Researcher: The target is a SWIM-type domain-containing protein from a Thermoprotei archaeon.

Target sequence: MTNIISLSKRKRLRKAARMLIKDKIPFEVLSEIGISNDELWLLFDAIDYLKEKFPNKSASWYERSVYRFITKSVRKVGKNKWIVRGLRELDDYYDSYTVIFNEHKKKYYCDCFYTLYGQVRQRRVCSHIGSVIIYNQYEKQLKVIKE

Starting minibinder: MKIYDLLKELSKKYKVLAVGKSSKNKKTKKYQVVFKVSEDRYLVVRFYKNGGEYLFSIFKVKNEKKLKELIKLFEDSGYKIVVVDSEELLKLVK

Co-folded model of the target and the binder:
Amino acid sequence: MTNIISLSKRKRLRKAARMLIKDKIPFEVLSEIGISNDELWLLFDAIDYLKEKFPNKSASWYERSVYRFITKSVRKVGKNKWIVRGLRELDDYYDSYTVIFNEHKKKYYCDCFYTLYGQVRQRRVCSHIGSVIIYNQYEKQLKVIKE
Amino acid sequence: MKIYDLLKELSKKYKVLAVGKSSKNKKTKKYQVVFKVSEDRYLVVRFYKNGGEYLFSIFKVKNEKKLKELIKLFEDSGYKIVVVDSEELLKLVK
Repeated sequence: MTNIISLSKRKRLRKAARMLIKDKIPFEVLSEIGISNDELWLLFDAIDYLKEKFPNKSASWYERSVYRFITKSVRKVGKNKWIVRGLRELDDYYDSYTVIFNEHKKKYYCDCFYTLYGQVRQRRVCSHIGSVIIYNQYEKQLKVIKE
Repeated sequence: MKIYDLLKELSKKYKVLAVGKSSKNKKTKKYQVVFKVSEDRYLVVRFYKNGGEYLFSIFKVKNEKKLKELIKLFEDSGYKIVVVDSEELLKLVK
């Protein structure tokens, strides 16, 4: 319930996401993101990983994936299961989305496929999945450094 | 402090094990240098030039297994490991 973001804050965080995909540090909003200078490197590498995995996505898709991460919208709830908060500013229809990873097919699935328009997205990787991939790469690096 | 001075000082104290270079973005050349501090302690210095200045961070890594995991994550992010272990390469940084 504390996640209604003012228009001004949404604009600043969207700009920050655009800066981050270009390897620029969004100094104006670092405190709002809650990531230190050292930890930003983990995020830069996670974004690079996303670009390696999905090199043909638009700048907007990368921006939305990063925006979902820096607004703390991704939460891990199981070994291969994540909840992603719905964001009205990104035209989400539901309050939350479930993302799963199928180990046999080596593929992510998001339940936005079951929306009224989800079938149109069946063959595409949504930015909910993109944000989970960022989350996973960020957390993998963090565990290696901290442990 | 300048990144050259930092790398020079660390190279005096510790063995350079590897240099990772980002191969994809010509405008943002990112680097990772791995130093061996002791048998089970490593430093990873990450740096790149942004807006005319080098930015860097230093991470400690506790053992060889964790270092191998981190190097794999670097490679997955598009870094190429140019030299796995060569003190001579980093002595020629100038």

Modeller: Every structure and binding outcome here is computed, and none comes from measurement.

Researcher: What do R46L, in the binder's third strand, and S77K, in its second helix, do together?

Modeller: Predicted affinity decreases sharply. Binder Arg46 packs against target Trp41 and forms a salt bridge with Asp45, while binder Ser77 hydrogen-bonds to the Asp45 backbone. Leucine cannot keep the salt bridge, and lysine is much longer than serine, but the mutant has no reliable placement on the target, so I cannot separate their effects.

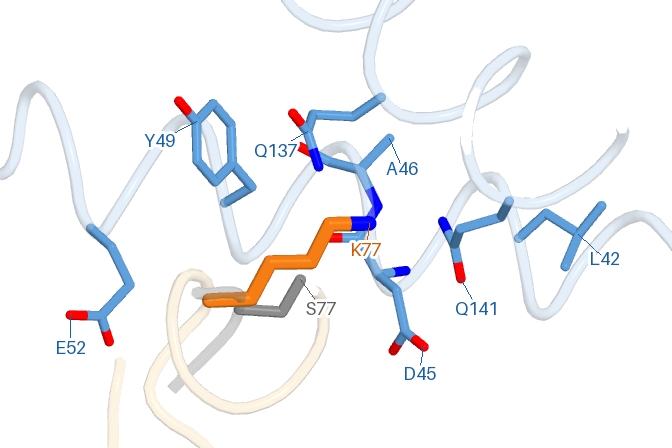
S77K laid onto the earlier design's pose near target Asp45 and Tyr49, with the old side chain gray, the new one orange and target residues blue. In every panel, a dashed line is a polar contact in that particular model; the description keeps to bonds found in a majority of the models.

Researcher: How about S57M, S77I and G78Y?

Modeller: That is a large predicted loss. The binder's loop residue Ser57 rests on target Asp38 and Trp41, and its Gly78 only grazes Glu52. All three substitutions add bulk, and isoleucine removes the Ser77 hydroxyl. Crowding is plausible, though the modelled arrangement is too uncertain to show it.

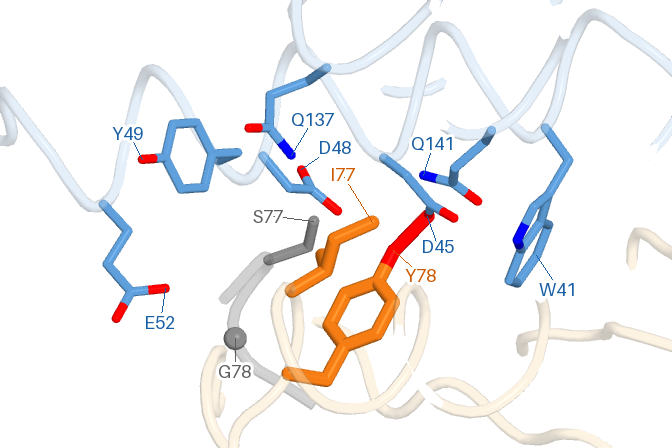
S77I and G78Y, with target Asp45, Tyr49 and Glu52.

Researcher: And L70M alone, in the second helix?

Modeller: It is strongly disfavored by the calculation. Binder Leu70 packs against target Val144, and with methionine no dependable complex emerges. Both side chains are hydrophobic, so leucine's branched shape may matter, but that contact hardly explains so large an effect.

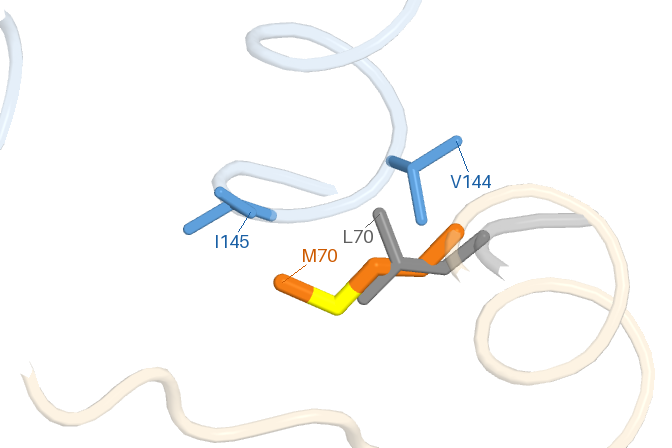
L70M laid onto the earlier design's pose, beside target Val144 and Ile145.

Researcher: What happens with S22R, Y48L and F56M?

Modeller: This mutant is a much better predicted binder and becomes the best design so far. In the binder's first strand, Ser22 has no stable contact, whereas Arg22 forms salt bridges with target Asp48 and Glu52. Binder Leu48 keeps tyrosine's packing on target Trp41 but gives up Phe44 and a hydrogen bond to the Asp23 backbone. Binder Met56, like the phenylalanine, only brushes Trp41. Binder Gln32 also gains a hydrogen bond to target Asp45. The added charge pairing is an attractive explanation, although no substitution is tested alone.

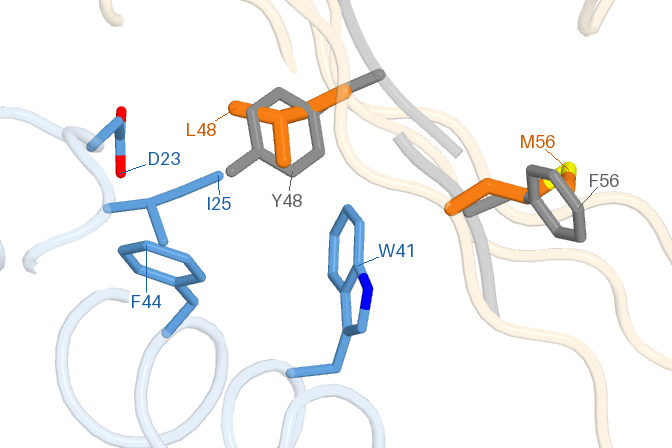
Y48L and F56M, with target Asp23, Ile25, Trp41 and Phe44.

Researcher: From there, what does Q32R do in the second strand?

Modeller: Predicted affinity increases, and the substitution is carried forward. Binder Gln32's hydrogen bond to target Asp45 becomes a salt bridge, which suits this acidic stretch of helix. Binder Arg46 loses its own bridge to Asp45, so Arg32 appears to take over that role.

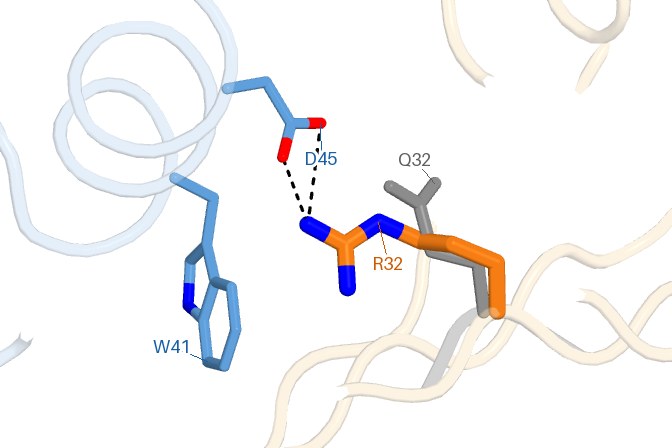
Q32R, with target Trp41 and Asp45.

Researcher: What about K30N, L73R and G78R?

Modeller: They are predicted to destabilize the complex severely, leaving no trustworthy binding geometry. Binder Lys30, in the second strand, bridges target Asp23 and Asp48, which neutral asparagine cannot do. Binder Leu73 packs on target Lys140, Gln141 and Val144, where arginine could meet repulsion from the lysine. Enlarging Gly78 may contribute too.

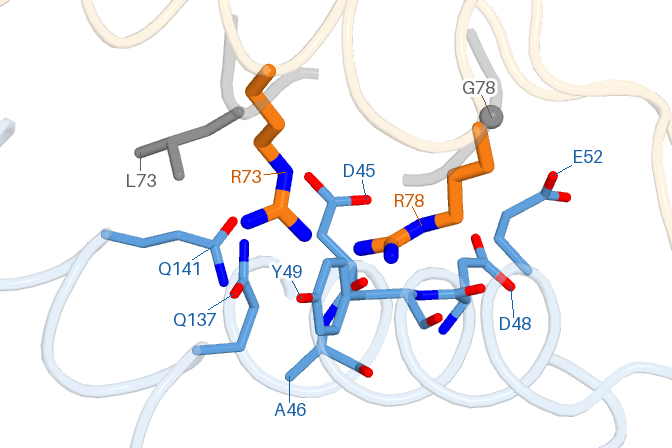
L73R and G78R laid onto the earlier design's pose, near target Tyr49, Glu52 and Gln141.

Researcher: Does K66R, in the second helix, make a difference?

Modeller: Predicted affinity is essentially unchanged, so Lys66 stays. Either binder residue packs on target Val144 and Glu147. Arginine adds a salt bridge to Glu147, but that residue ends the target chain, where mobility and water may make such a pair worth little.

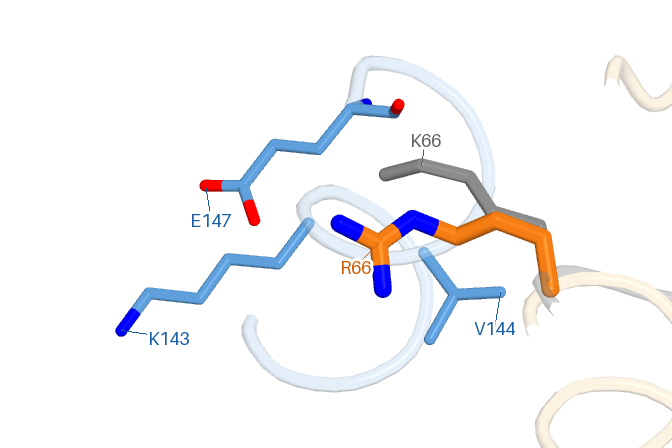
K66R, with target Lys143, Val144 and Glu147.

Researcher: And R22K with L73I?

Modeller: The pair gives a poorer predicted binder. Binder Lys22 retains the salt bridge to target Glu52 but not the one to Asp48, and binder Ile73 loses target Val144. The binder's Lys24 also drops its bridge to Glu52. Arginine's broad charged group and leucine's reach may each help, so both remain.

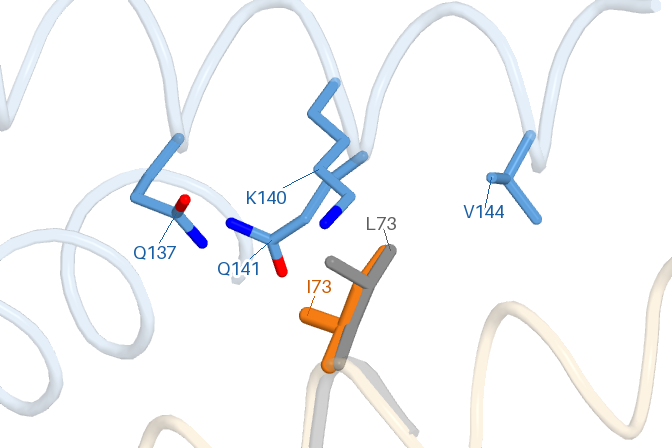
L73I, with target Lys140, Gln141 and Val144.

Researcher: How do the strand substitutions R46P and K60P fare?

Modeller: They give a predicted gain, making this the best design so far. Binder Pro46 packs on target Trp41, as the arginine does, and position 60 has no lasting target contact either way. Nearby, binder Leu48 shifts from Trp41 to Phe44, and binder Tyr54 picks up target Ile25 and Phe27 as Leu55 leaves Ile25. Proline often disrupts strands, but here one or both may reshape the sheet usefully.

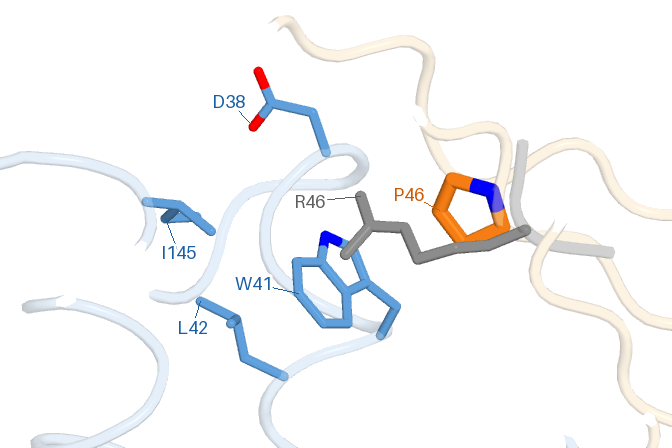
R46P, with target Asp38, Trp41, Leu42 and Ile145.

Researcher: What does S77H do on that background?

Modeller: Predicted affinity falls steeply. Binder His77 packs on target Asp45, Tyr49 and Gln141 and hydrogen-bonds to Gln137, but serine's bond to the Asp45 backbone disappears. Binder Glu69 and Asp76 also lose target Val144 and Tyr49, respectively. I infer that the ring disturbs how this helix sits, whatever new contacts it makes.

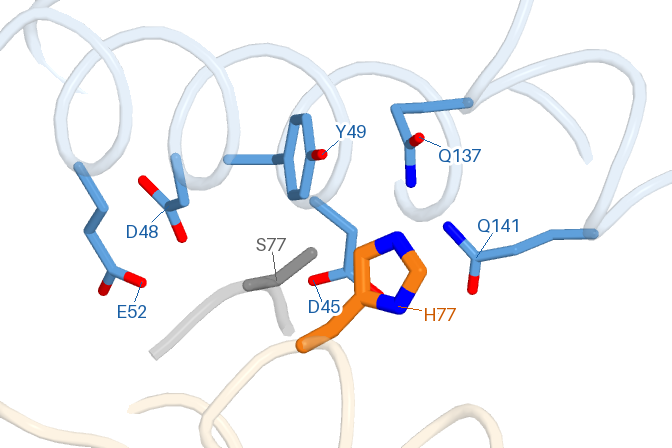
S77H, with target Asp45, Tyr49, Gln137 and Gln141.

Researcher: What about P46R, M56Y and G78H?

Modeller: The calculation heavily disfavors them and finds no convincing docked arrangement. Binder Met56 now lies across target Leu40, Trp41 and Phe44, a surface that a rigid tyrosine may fit less well. The mutant also removes Pro46 and enlarges Gly78 in the binder, so the cause stays open.

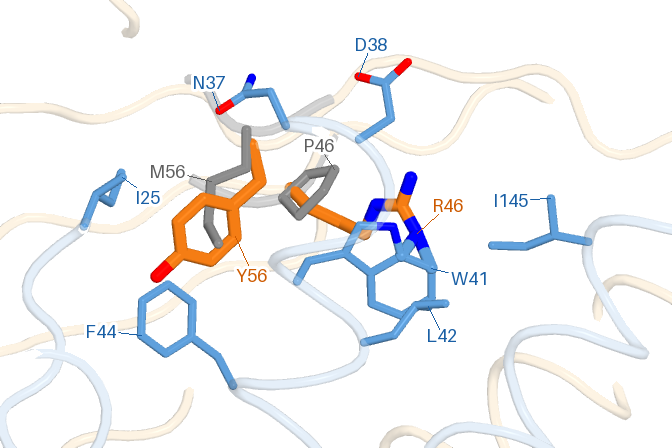
M56Y and P46R, with target Trp41, Leu42 and Phe44.

Researcher: And K24Y, in a binder loop, with S77N?

Modeller: This is a far poorer predicted binder. Position 24 trades its salt bridge with target Glu52 for a hydrogen bond to Asp48. Binder Asn77 bonds to target Gln141 instead of the Asp45 backbone, and binder Tyr54 leaves Ile25 and Phe27. The lost backbone bond echoes S77H, though the lost charge could matter as well.

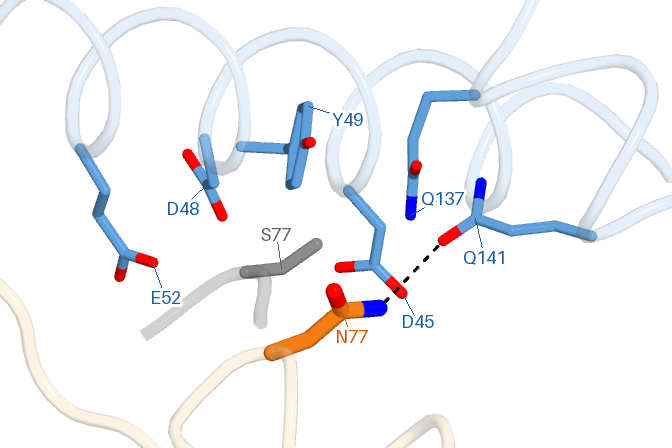
S77N, with target Asp45, Tyr49 and Gln141.

Researcher: What comes of F59W, in the fifth strand, with K62M in a loop?

Modeller: Predicted affinity decreases. Binder Trp59 keeps phenylalanine's packing on target Trp41 and Ile145 and adds Leu42, but Met62 loses lysine's packing and backbone hydrogen bond with target Glu147. Binder Tyr54 again leaves Ile25 and Phe27. Either the larger ring or the missing amine could be responsible.

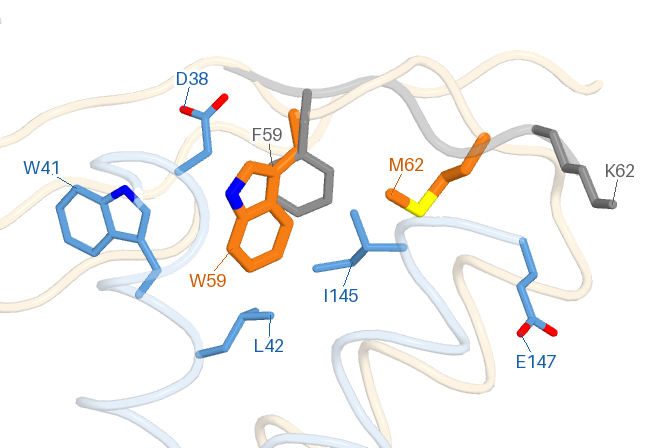
F59W and K62M, with target Trp41, Leu42, Ile145 and Glu147.

Researcher: What about Y79L, just past the second helix?

Modeller: It brings a large predicted loss. Binder Tyr79 packs against target Asp45 and hydrogen-bonds to it, whereas leucine, shorter and without a hydroxyl, scarcely reaches it. Binder Leu73 also loses target Val144. This suggests that tyrosine helps anchor the end of the helix.

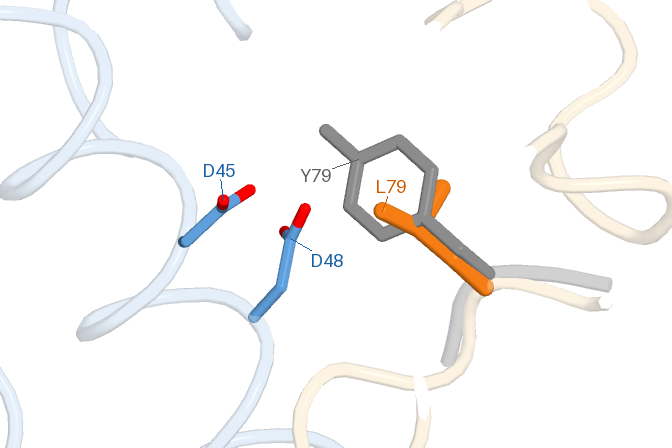
Y79L, with target Asp45 and Asp48.

Researcher: And L48D, in the third strand?

Modeller: It is predicted to destabilize the complex greatly, with no well-defined binding mode. Binder Leu48 packs on target Phe44. Aspartate would put a charge against that ring, near target Asp23, so lost hydrophobic packing and repulsion are both likely costs.

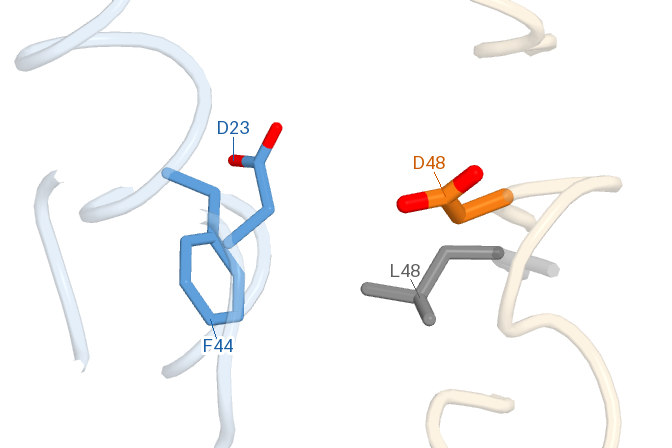
L48D, with target Asp23 and Phe44.

Researcher: What does F59I do by itself?

Modeller: The calculation rates it about level, and Phe59 is kept. Binder Ile59 packs on the same target residues, Trp41 and Ile145, although binder Met56 loses Leu40. An aromatic ring seems unnecessary here.

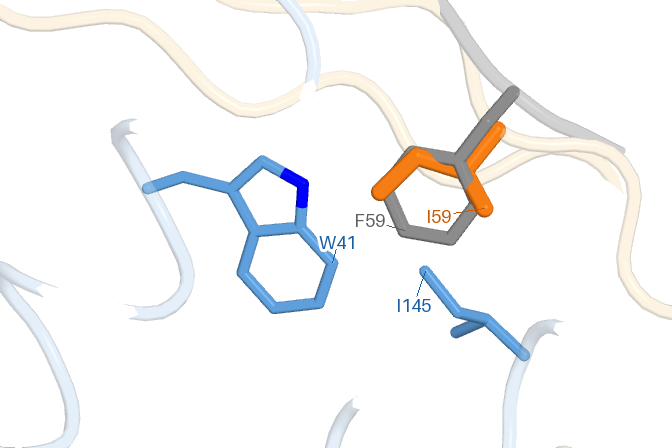
F59I, with target Trp41 and Ile145.

Researcher: And F59I combined with M56Y and G78K?

Modeller: Predicted affinity drops substantially. Binder Tyr56 only skims target Trp41, giving up methionine's contacts with Leu40 and Phe44. Binder Ile59 shifts from Trp41 to Asp38, Lys78 packs on target Glu52, and Tyr54 loses Ile25 and Phe27. Since F59I alone is neutral, suspicion falls on the other substitutions or the combination.

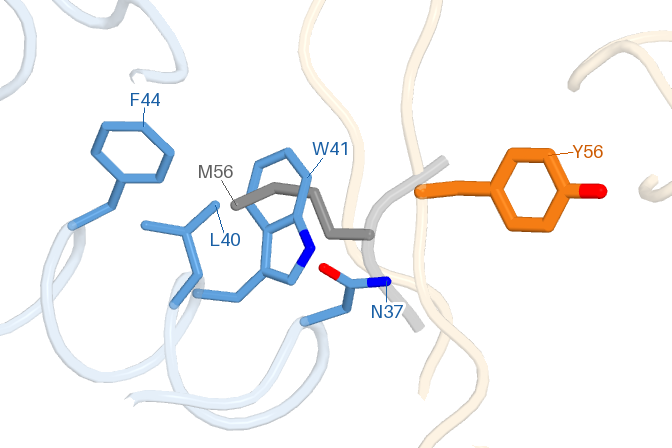
M56Y, with target Leu40, Trp41 and Phe44.

Researcher: How about T28I, P46E and F59M?

Modeller: The mutant is strongly disfavored by the calculation and cannot be placed reliably. The binder's loop residue Thr28 packs on target Asp23, while its Pro46 and Phe59 both meet Trp41. Glutamate would bring negative charge toward an already acidic helix, a plausible penalty that this mutant does not isolate.

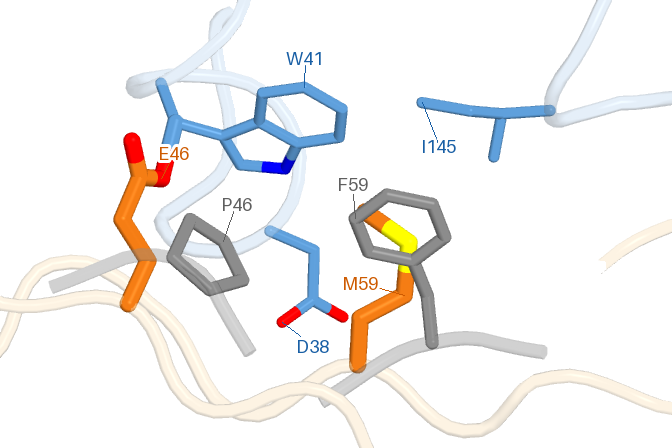
F59M and P46E, with target Asp38, Trp41 and Ile145.

Researcher: Which design is best overall?

Modeller: The one carrying S22R, Q32R, R46P, Y48L, F56M and K60P. It is a much better predicted binder than the start, with a confidently modelled interface.

Final sequence: MKIYDLLKELSKKYKVLAVGKRSKNKKTKKYRVVFKVSEDRYLVVPFLKNGGEYLMSIFPVKNEKKLKELIKLFEDSGYKIVVVDSEELLKLVK

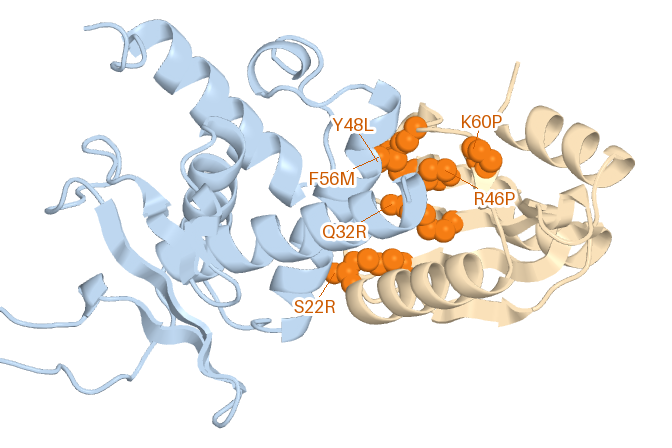
The whole final complex, with the target pale blue, the binder pale orange and side chains that differ from the start as orange spheres.

Researcher: What does this target want from a binder?

Modeller: The predictions favor positive charge facing its acidic residues: binder Arg22, Lys24, Lys30 and Arg32 pair with target Asp23, Asp45, Asp48 and Glu52. Target Asp45 also takes hydrogen bonds from a small serine at binder position 77 and a tyrosine at 79.

They also favor well-fitted nonpolar side chains around target Trp41 and Phe44, supplied by binder Pro46, Leu48, Met56, Leu70, Phe74 and either phenylalanine or isoleucine at 59. Binder Tyr54 covers target Ile25 and Phe27, and Leu73 meets Val144.

The clearest things to avoid are aspartate at binder position 48, methionine at 70, histidine at 77 and leucine at 79. Every mutant enlarging Ser77 or Gly78 is strongly disfavored, although Gly78 never changes alone. Extra contacts do not ensure a predicted gain, especially when they displace existing ones.